# An antibody Fv against a protein adenylyltransferase, mutant by mutant

Our target is a protein adenylyltransferase, or possibly one domain of it: MHPLICEKISEIARVARRRRVRRLGIFGSATSDRFDPAASDIDFVVEFEPMTPAEHAEAYFGLAEDLARLFCRKIDLVERSAIRNPIFRESVEGTCKDVYAVA

And here is the antibody Fv we start from: VH: QVQLVQSGAEVKKPGASVKVSCKASGYTFTIYPINWMRQAPGQGLEWMGWIHAELDLITYADKFQGRVTFTLDTSISTAYMELSRLRSDDTAVYYCARQGSFEYPTGTTFDIWGQGTLVTVSS VL: DVVMTQSPLSLPVTLGQPASISCRSSQSLVLIDGDNDLHWYLQKPGQSPQLLIYLASNRFSGVPDRFSGSGSGTDFTLKISRVEAEDVGVYYCMQSLNNRATFGQGTKLEIK

This is the structural model for those sequences.
């Protein structure tokens, strides 16, 4: 895990809690030594608390905006329940590391 | 209830090492970082660093880099701090504390502290 | 490193009177969202420290409302509106930017 993520772990938790996230993970290059802190996007996988469609839309887009602002870069935010491609699901699950979870 | 229980007091000679344990209960150990602090007699608090089990991350304060090692045994929810090449000015009470950012939007704060472990280094 | 400086270091107070403790940092503690990454702890005699105030001005759970925090940037203040006997101890401010903590020297509050 790159130090860029370590430095922000508490702020990630604050953002995630405010947006009613149940679990937030990172996957892909951010979990490996191939991460380029100058150029790489950060890939997140999320599970939200149960909520209405309007609340869900606000939480999703708000979380994406908050994370992009926190890291000063483009981020990708994927909902775990929306992953349909089995090759992509295996890639996410094989590299995923939690950075926030409600116990 | 959430608590951190530390190992008992230690008396050491200069040049030795000490390993202090911190056993957690009442919460999911792996998702909260454990921070280590010390406090010399009559003096203030000094941060030594932190360890995060889930993320497999460790940070040491610069002053202790090279002398301190943090480890975990997640099967028994226990964190360890080992300080080597002890000097008389390492005499202090050593604390572990849970980083509480998940329970409140508090930033990096220490919401639960162990009871402290006195380490005395004398010739 | 971020240096935290408290004043006064010793604070004798008459029971029932107000108290004020100052904390200054060597650099701004403002986070991207506008909060200040500054926290206050109390260590009562013979006890471990306990969290009082987080993010400059928010009382932690169970902390009496006679405690208040204020300030921003580099200058912060903890106030006790009416000191009680149970408030005796050493007060520490702490910054935690980038998950690296630094404490102030401590302010010992005593009843005179």

Residues are numbered sequentially along each chain, not by an antibody convention. Every structure and binding outcome here is a computational prediction, not a measured result.

The site is mostly helical. One target helix presents C6, E7, I9, S10, E11 and A13, followed by the arginines R14, R17 and R18. Another helical stretch adds R69 and L70, and a strand supplies D98, V99, Y100 and V102. Each mutant is built on, and compared with, the best design so far, which I call the working design.

## The light-chain loops and CDR-H3 along the helix

We begin with light-chain D35S+N99D. In the starting design, D35 forms a salt bridge with target R14, while N99 hydrogen-bonds to target S10 and to the backbone of target C6 and E7. This pair of mutations is expected to lower affinity for the target. The mutant cannot be placed reliably, so we have no new contacts to read. Serine gives up a charge and aspartate gives up a hydrogen-bond donor, and either loss could be responsible.

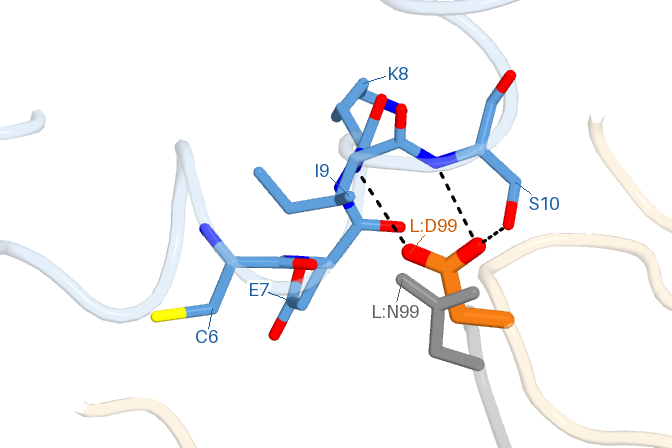
Light-chain N99D beside target C6 through S10, with the old side chain in gray, the new one in orange and the target's residues in blue. In every panel, a dashed line is a polar contact in that particular model; a bond that most other predictions lack is treated as absent in the text.

Next is heavy-chain F102L + light-chain N98S. F102 rests against target A13 and Y100, and N98 against target E7. When the pair is modeled, the complex is destabilized, and its geometry is uncertain. Leucine may fill the space less well than an aromatic ring, but we cannot separate that from the light-chain change.

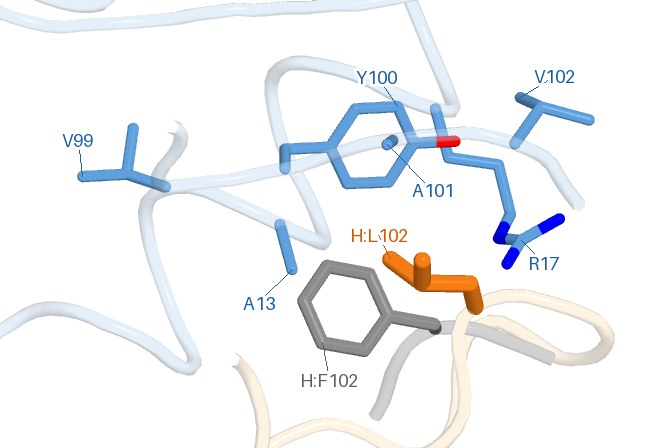
Heavy-chain F102L with target A13, R17 and V99 through V102.

Now take light-chain L97K, at a CDR-L3 position with no lasting target contact. This mutant is predicted to bind more strongly than the starting design, and it becomes our working design. The lysine makes no lasting contact either, so the contacts do not explain the gain.

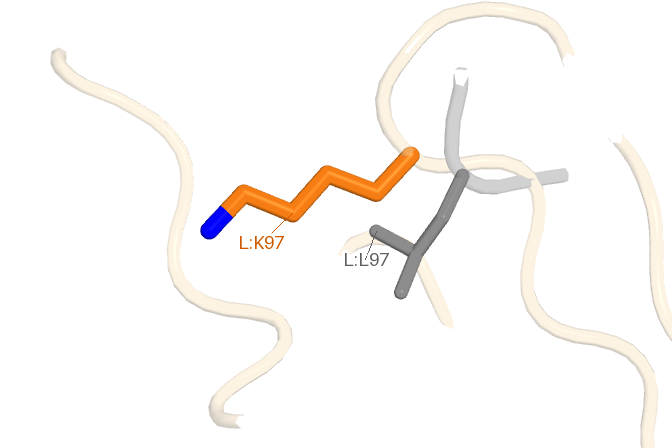
Light-chain L97K, with no target residue near enough to draw.

Light-chain D33S changes a CDR-L1 aspartate that, in the working design, forms salt bridges with target R14 and R18. The mutation is expected to lower affinity sharply. No dependable structure emerges, but the likely reason is that a short, neutral serine cannot replace a carboxylate beside these arginines.

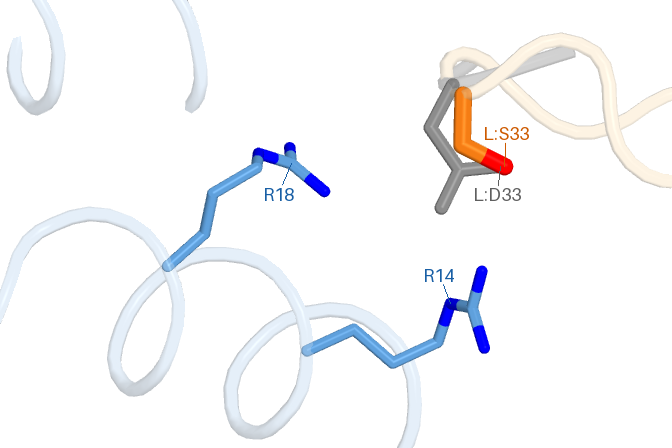
Light-chain D33S, laid onto the working design's pose, with target R14 and R18.

## The heavy-chain loops and the target strand

In heavy-chain H52Y+E103Y, we change one residue in CDR-H2 and one in CDR-H3, neither in steady contact with the target. When this is modeled, the complex is stabilized, and we carry both mutations forward.

Heavy-chain Y103 lies along target Y100 through A103 and hydrogen-bonds to the backbone of target A101 and A103. Its neighbor, heavy-chain F102, gains packing against target I9, S10 and A13, while heavy-chain Y52 finds no steady partner. The contacts point toward position 103, although neither mutation is tested alone.

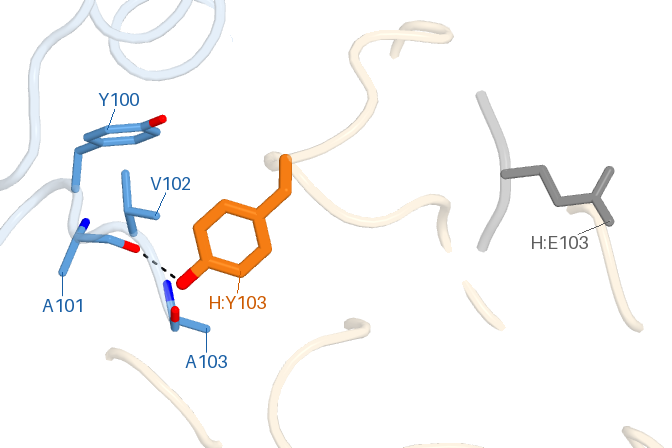
Heavy-chain E103Y with target Y100 through A103, the previous binder laid onto the new pose.

## CDR-L1 and CDR-H3 around target E11, R14 and R17

Consider light-chain I32P. The isoleucine packs against target E11, R69 and L70, and its backbone hydrogen-bonds to E11. This mutant is predicted to bind far more weakly than the working design, with no well-defined placement. Proline has no backbone NH and restricts a loop's shape, so it may disturb both the hydrogen bond and the packing.

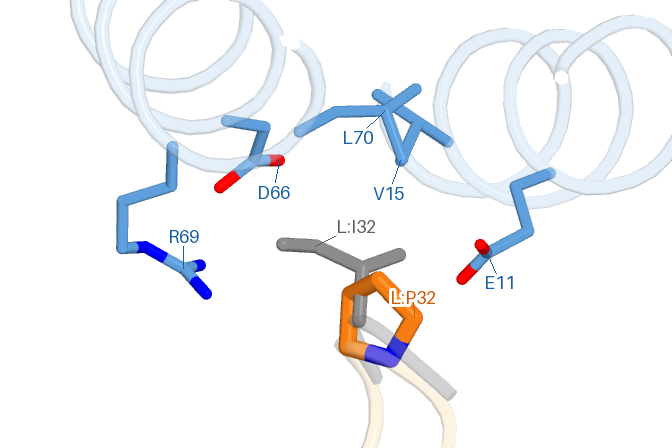
Light-chain I32P, laid onto the working design's pose, with target E11, V15, D66, R69 and L70.

Light-chain L31Y+I32G changes that same isoleucine together with L31, which sits against target E11 and R14. The pair is expected to lower affinity greatly, and the new contacts cannot be assigned. Glycine removes a hydrophobic side chain and tyrosine adds bulk next door; either could spoil the fit.

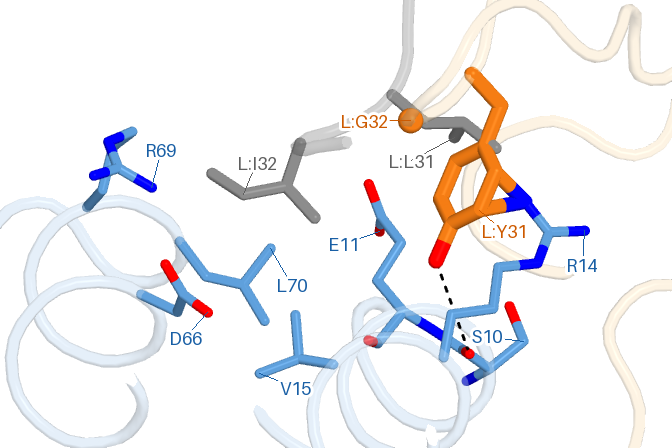
Light-chain L31Y+I32G with target residues including E11, R14, V15, R69 and L70.

What about light-chain I32R, again replacing the residue that meets target E11, R69 and L70? When it is modeled, the complex is strongly destabilized and settles into no reliable arrangement. Arginine could in principle pair with target E11, but it also brings positive charge toward target R69 and a polar group toward target L70. Taken with proline and glycine, this suggests a position suited to a branched hydrophobic side chain.

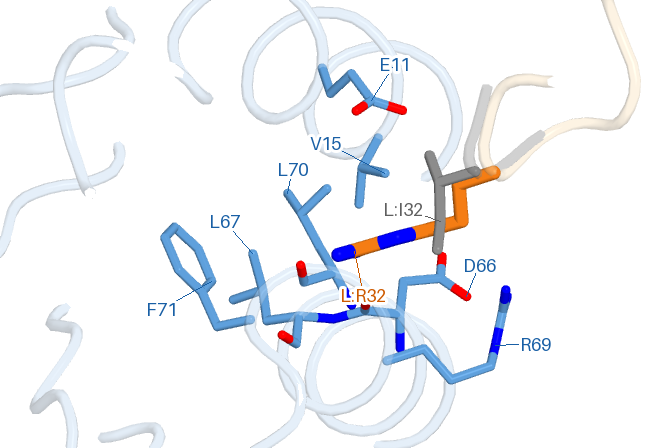
Light-chain I32R, laid onto the working design's pose, with target residues including E11, V15, D66, R69 and L70.

Over in CDR-H3, heavy-chain G107R replaces a glycine that just grazes target R14. The prediction is much weaker binding than the working design. We have no trustworthy structure, but a long, positive side chain plausibly meets both crowding and repulsion near target R14 and R17.

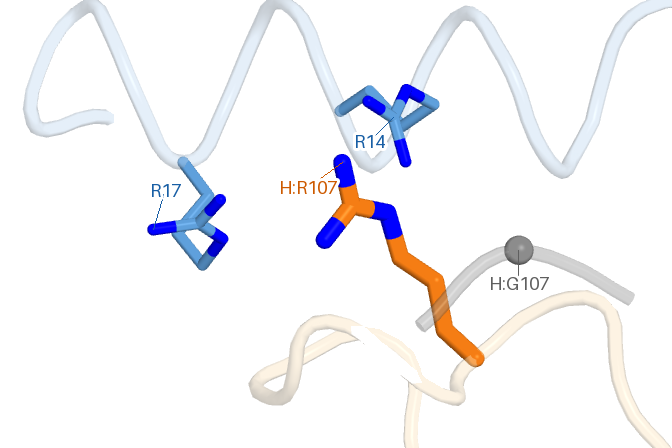
Heavy-chain G107R, laid onto the working design's pose, with target R14 and R17.

Light-chain L31Q changes only the leucine lying against target E11 and R14. It is expected to lower affinity substantially, and it leaves the binding geometry unresolved. Remember that glutamate and arginine have hydrocarbon stems beneath their charged tips. Leucine probably covers those stems better than polar glutamine or the larger tyrosine can.

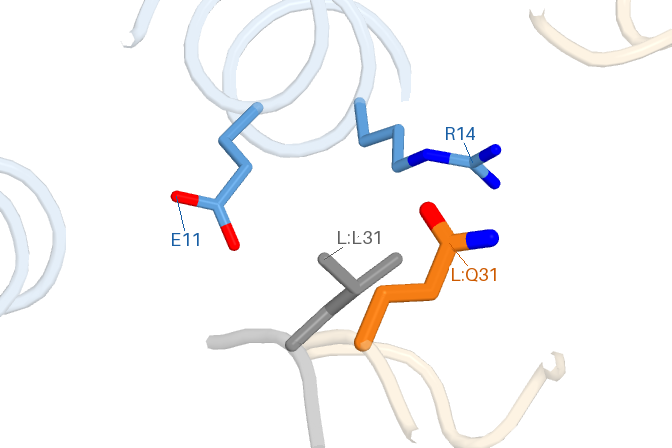
Light-chain L31Q with target E11 and R14.

Now we come to heavy-chain Y103L + light-chain D33W. Y103 packs along the target strand and hydrogen-bonds to its backbone, while D33 pairs with target R14 and R18. In the model, the complex is severely destabilized, and no clear pose is found. Losing the aspartate could be enough, given what we saw with light-chain D33S, so this says little about the leucine.

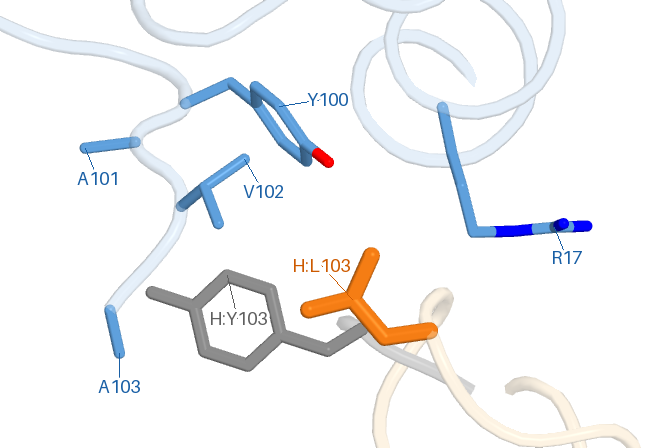
Heavy-chain Y103L, laid onto the working design's pose, with target R17 and Y100 through A103.

Heavy-chain Y104D replaces a CDR-H3 tyrosine with no persistent target contact. This mutant is predicted to bind more strongly, and it takes over as the working design. The aspartate only brushes target R17, and heavy-chain Y103 loses its packing against target A103. A negative charge near the arginine-rich helix may help through longer-range attraction, though no salt bridge appears.

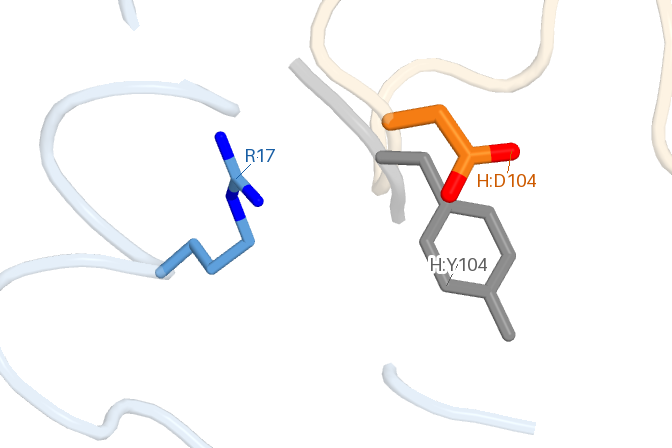
Heavy-chain Y104D with target R17.

## The loops around target S10, R14 and Y100

Light-chain N99K takes us back to the asparagine that hydrogen-bonds to target S10 and the backbone of target C6 and E7. The mutation is expected to lower affinity. Lysine merely skims target C6, E7, I9 and S10, although heavy-chain Y103 regains its contact with target A103. A compact amide, able both to donate and to accept hydrogen bonds, seems to suit this spot better than either lysine or the earlier aspartate.

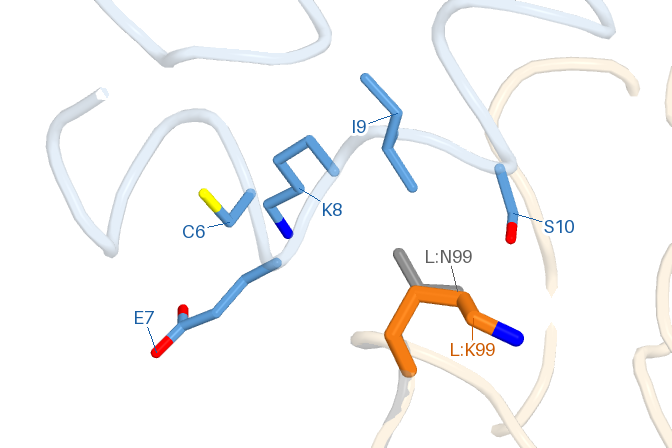
Light-chain N99K with target C6 through S10.

Take heavy-chain Y103W + light-chain D35S. Y103 covers target Y100, A101 and V102 and hydrogen-bonds to the A101 backbone, while D35 packs and forms a salt bridge with target R14. When these are modeled together, the complex is greatly destabilized.

The tryptophan lies against target A13, R17 and Y100 without that hydrogen bond, and the serine hardly reaches R14. Light-chain L31 also loses its packing on target R14, as light-chain I32 does on target E11. Both sides of the interface change, so we cannot divide the blame.

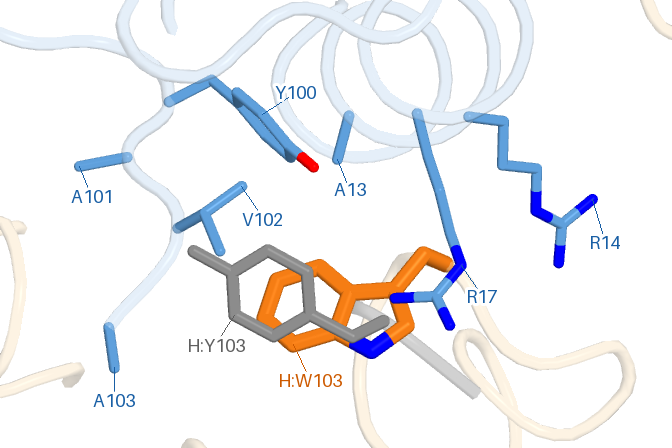
Heavy-chain Y103W with target A13, R14, R17 and Y100 through A103.

Heavy-chain T108Y replaces a threonine that, in the working design, makes only light contact with target S10. This mutant is predicted to bind far more weakly. The tyrosine packs against target S10, E11 and R14, and heavy-chain Y103 picks up target R17, but light-chain L31 and D35 both lose their packing on R14. The ring apparently makes its own contacts at the expense of more valuable ones.

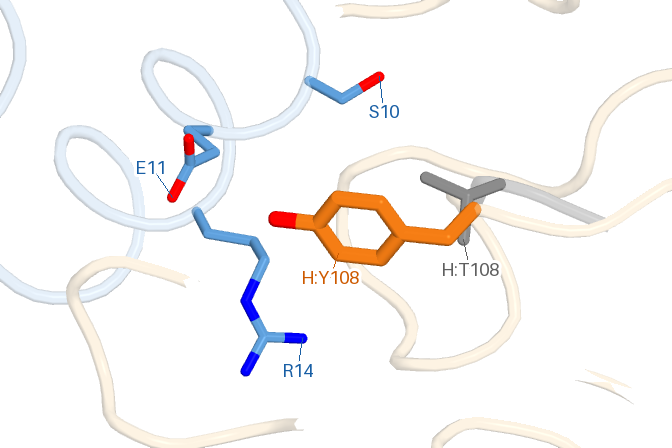
Heavy-chain T108Y with target S10, E11 and R14.

Here is heavy-chain Y103L + light-chain S96N. Y103 still holds target Y100 through V102, with its hydrogen bond to the A101 backbone, and S96 has no steady target partner. The pair is expected to raise affinity, and both mutations enter the working design.

Heavy-chain L103 packs against target Y100, and its backbone hydrogen-bonds to target R17. Light-chain N96 just reaches target S10, and the contacts around it shift. The light-chain K97 backbone now hydrogen-bonds to S10, light-chain R100 packs against target E7, and light-chain N98 loses a hydrogen bond to target K8. Either loop, or both, may be better seated. Since Y103L is tolerated here, light-chain D33W looks the likelier cause of the earlier loss.

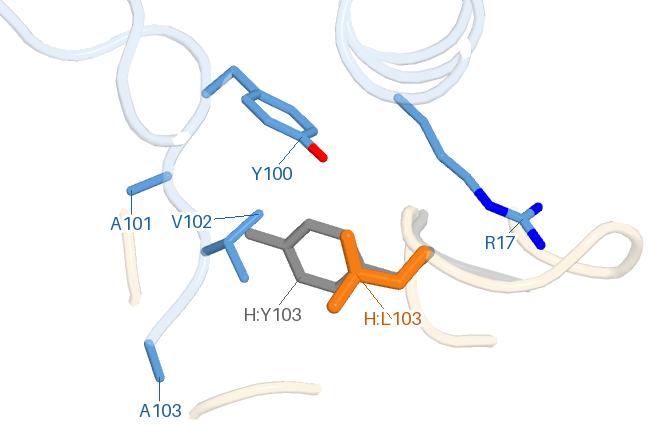
Heavy-chain Y103L with target R17 and Y100 through A103.

Light-chain D35S now comes on its own, replacing the aspartate that packs against target R14 and pairs with its charge. When it is modeled, the complex is strongly destabilized. The serine keeps no steady contact, light-chain L31 and D33 lose their packing on R14, and light-chain I32 loses target V15.

New packing appears elsewhere, with heavy-chain W50 on target I9, heavy-chain L103 on target R17 and light-chain N98 on target E7, but it does not compensate. The aspartate probably helps hold R14 where the rest of CDR-L1 can meet it, which also fits both earlier mutants carrying D35S.

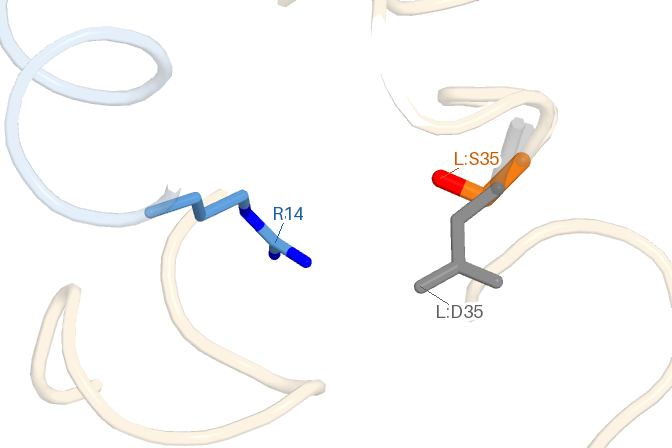
Light-chain D35S with target R14.

In CDR-L2, light-chain L55F replaces a leucine in glancing contact with target R14. This mutant is predicted to bind about as strongly as the working design, which stays as it is. Phenylalanine makes the same marginal contact, suggesting an edge position with room for either side chain.

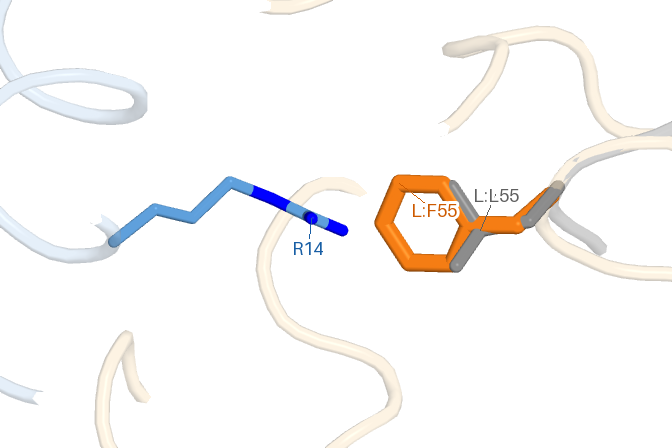
Light-chain L55F with target R14.

## The interface as a whole

The best design overall carries heavy-chain H52Y+E103L+Y104D and light-chain S96N+L97K, and it is predicted to bind far better than the start. Here is its sequence: VH: QVQLVQSGAEVKKPGASVKVSCKASGYTFTIYPINWMRQAPGQGLEWMGWIYAELDLITYADKFQGRVTFTLDTSISTAYMELSRLRSDDTAVYYCARQGSFLDPTGTTFDIWGQGTLVTVSS VL: DVVMTQSPLSLPVTLGQPASISCRSSQSLVLIDGDNDLHWYLQKPGQSPQLLIYLASNRFSGVPDRFSGSGSGTDFTLKISRVEAEDVGVYYCMQNKNNRATFGQGTKLEIK

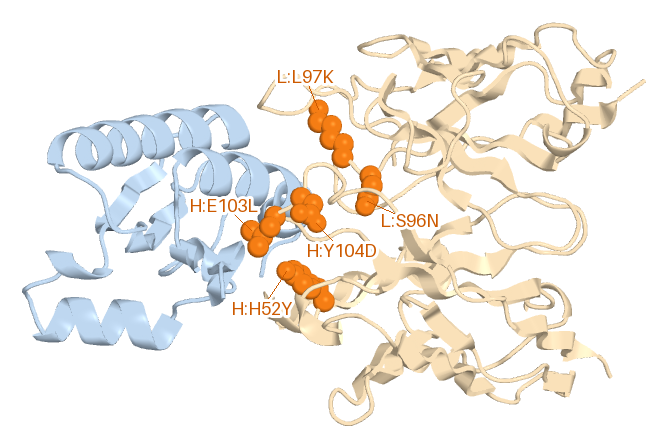
The whole final complex, with the target in pale blue, the binder in pale orange and the side chains that differ from the start as orange spheres.

So what does this target want from a binder? Around target R14, the predictions favor aspartates at light-chain 33 and 35, with branched hydrophobic residues alongside. Light-chain L31 covers target E11 and R14, while light-chain I32 packs against target E11, V15, R69 and L70 and keeps its backbone hydrogen bond. Earlier on the helix, they favor the neutral amide of light-chain N99 against target C6, E7 and S10.

On the heavy chain, the final model, whose interface is predicted with confidence, places F102 on target I9, S10 and A13, and L103 on target Y100. Tyrosine and leucine at heavy-chain 103 both appear in favored mutants, always with a second mutation. Aspartate is preferred over tyrosine at heavy-chain 104, near target R17. Heavy-chain L55 packs against target D98 and V99, and heavy-chain L57 against target M1 and I9, though neither is varied here.

The predictions argue against removing either of those CDR-L1 aspartates or swapping their hydrophobic neighbors for polar residues or proline. They also disfavor long, positive side chains at light-chain 32 and 99 and heavy-chain 107, and a bulky ring at heavy-chain 108. Above all, they favor keeping the acidic and hydrophobic residues around target R14 in place, even when a mutation offers new contacts in exchange.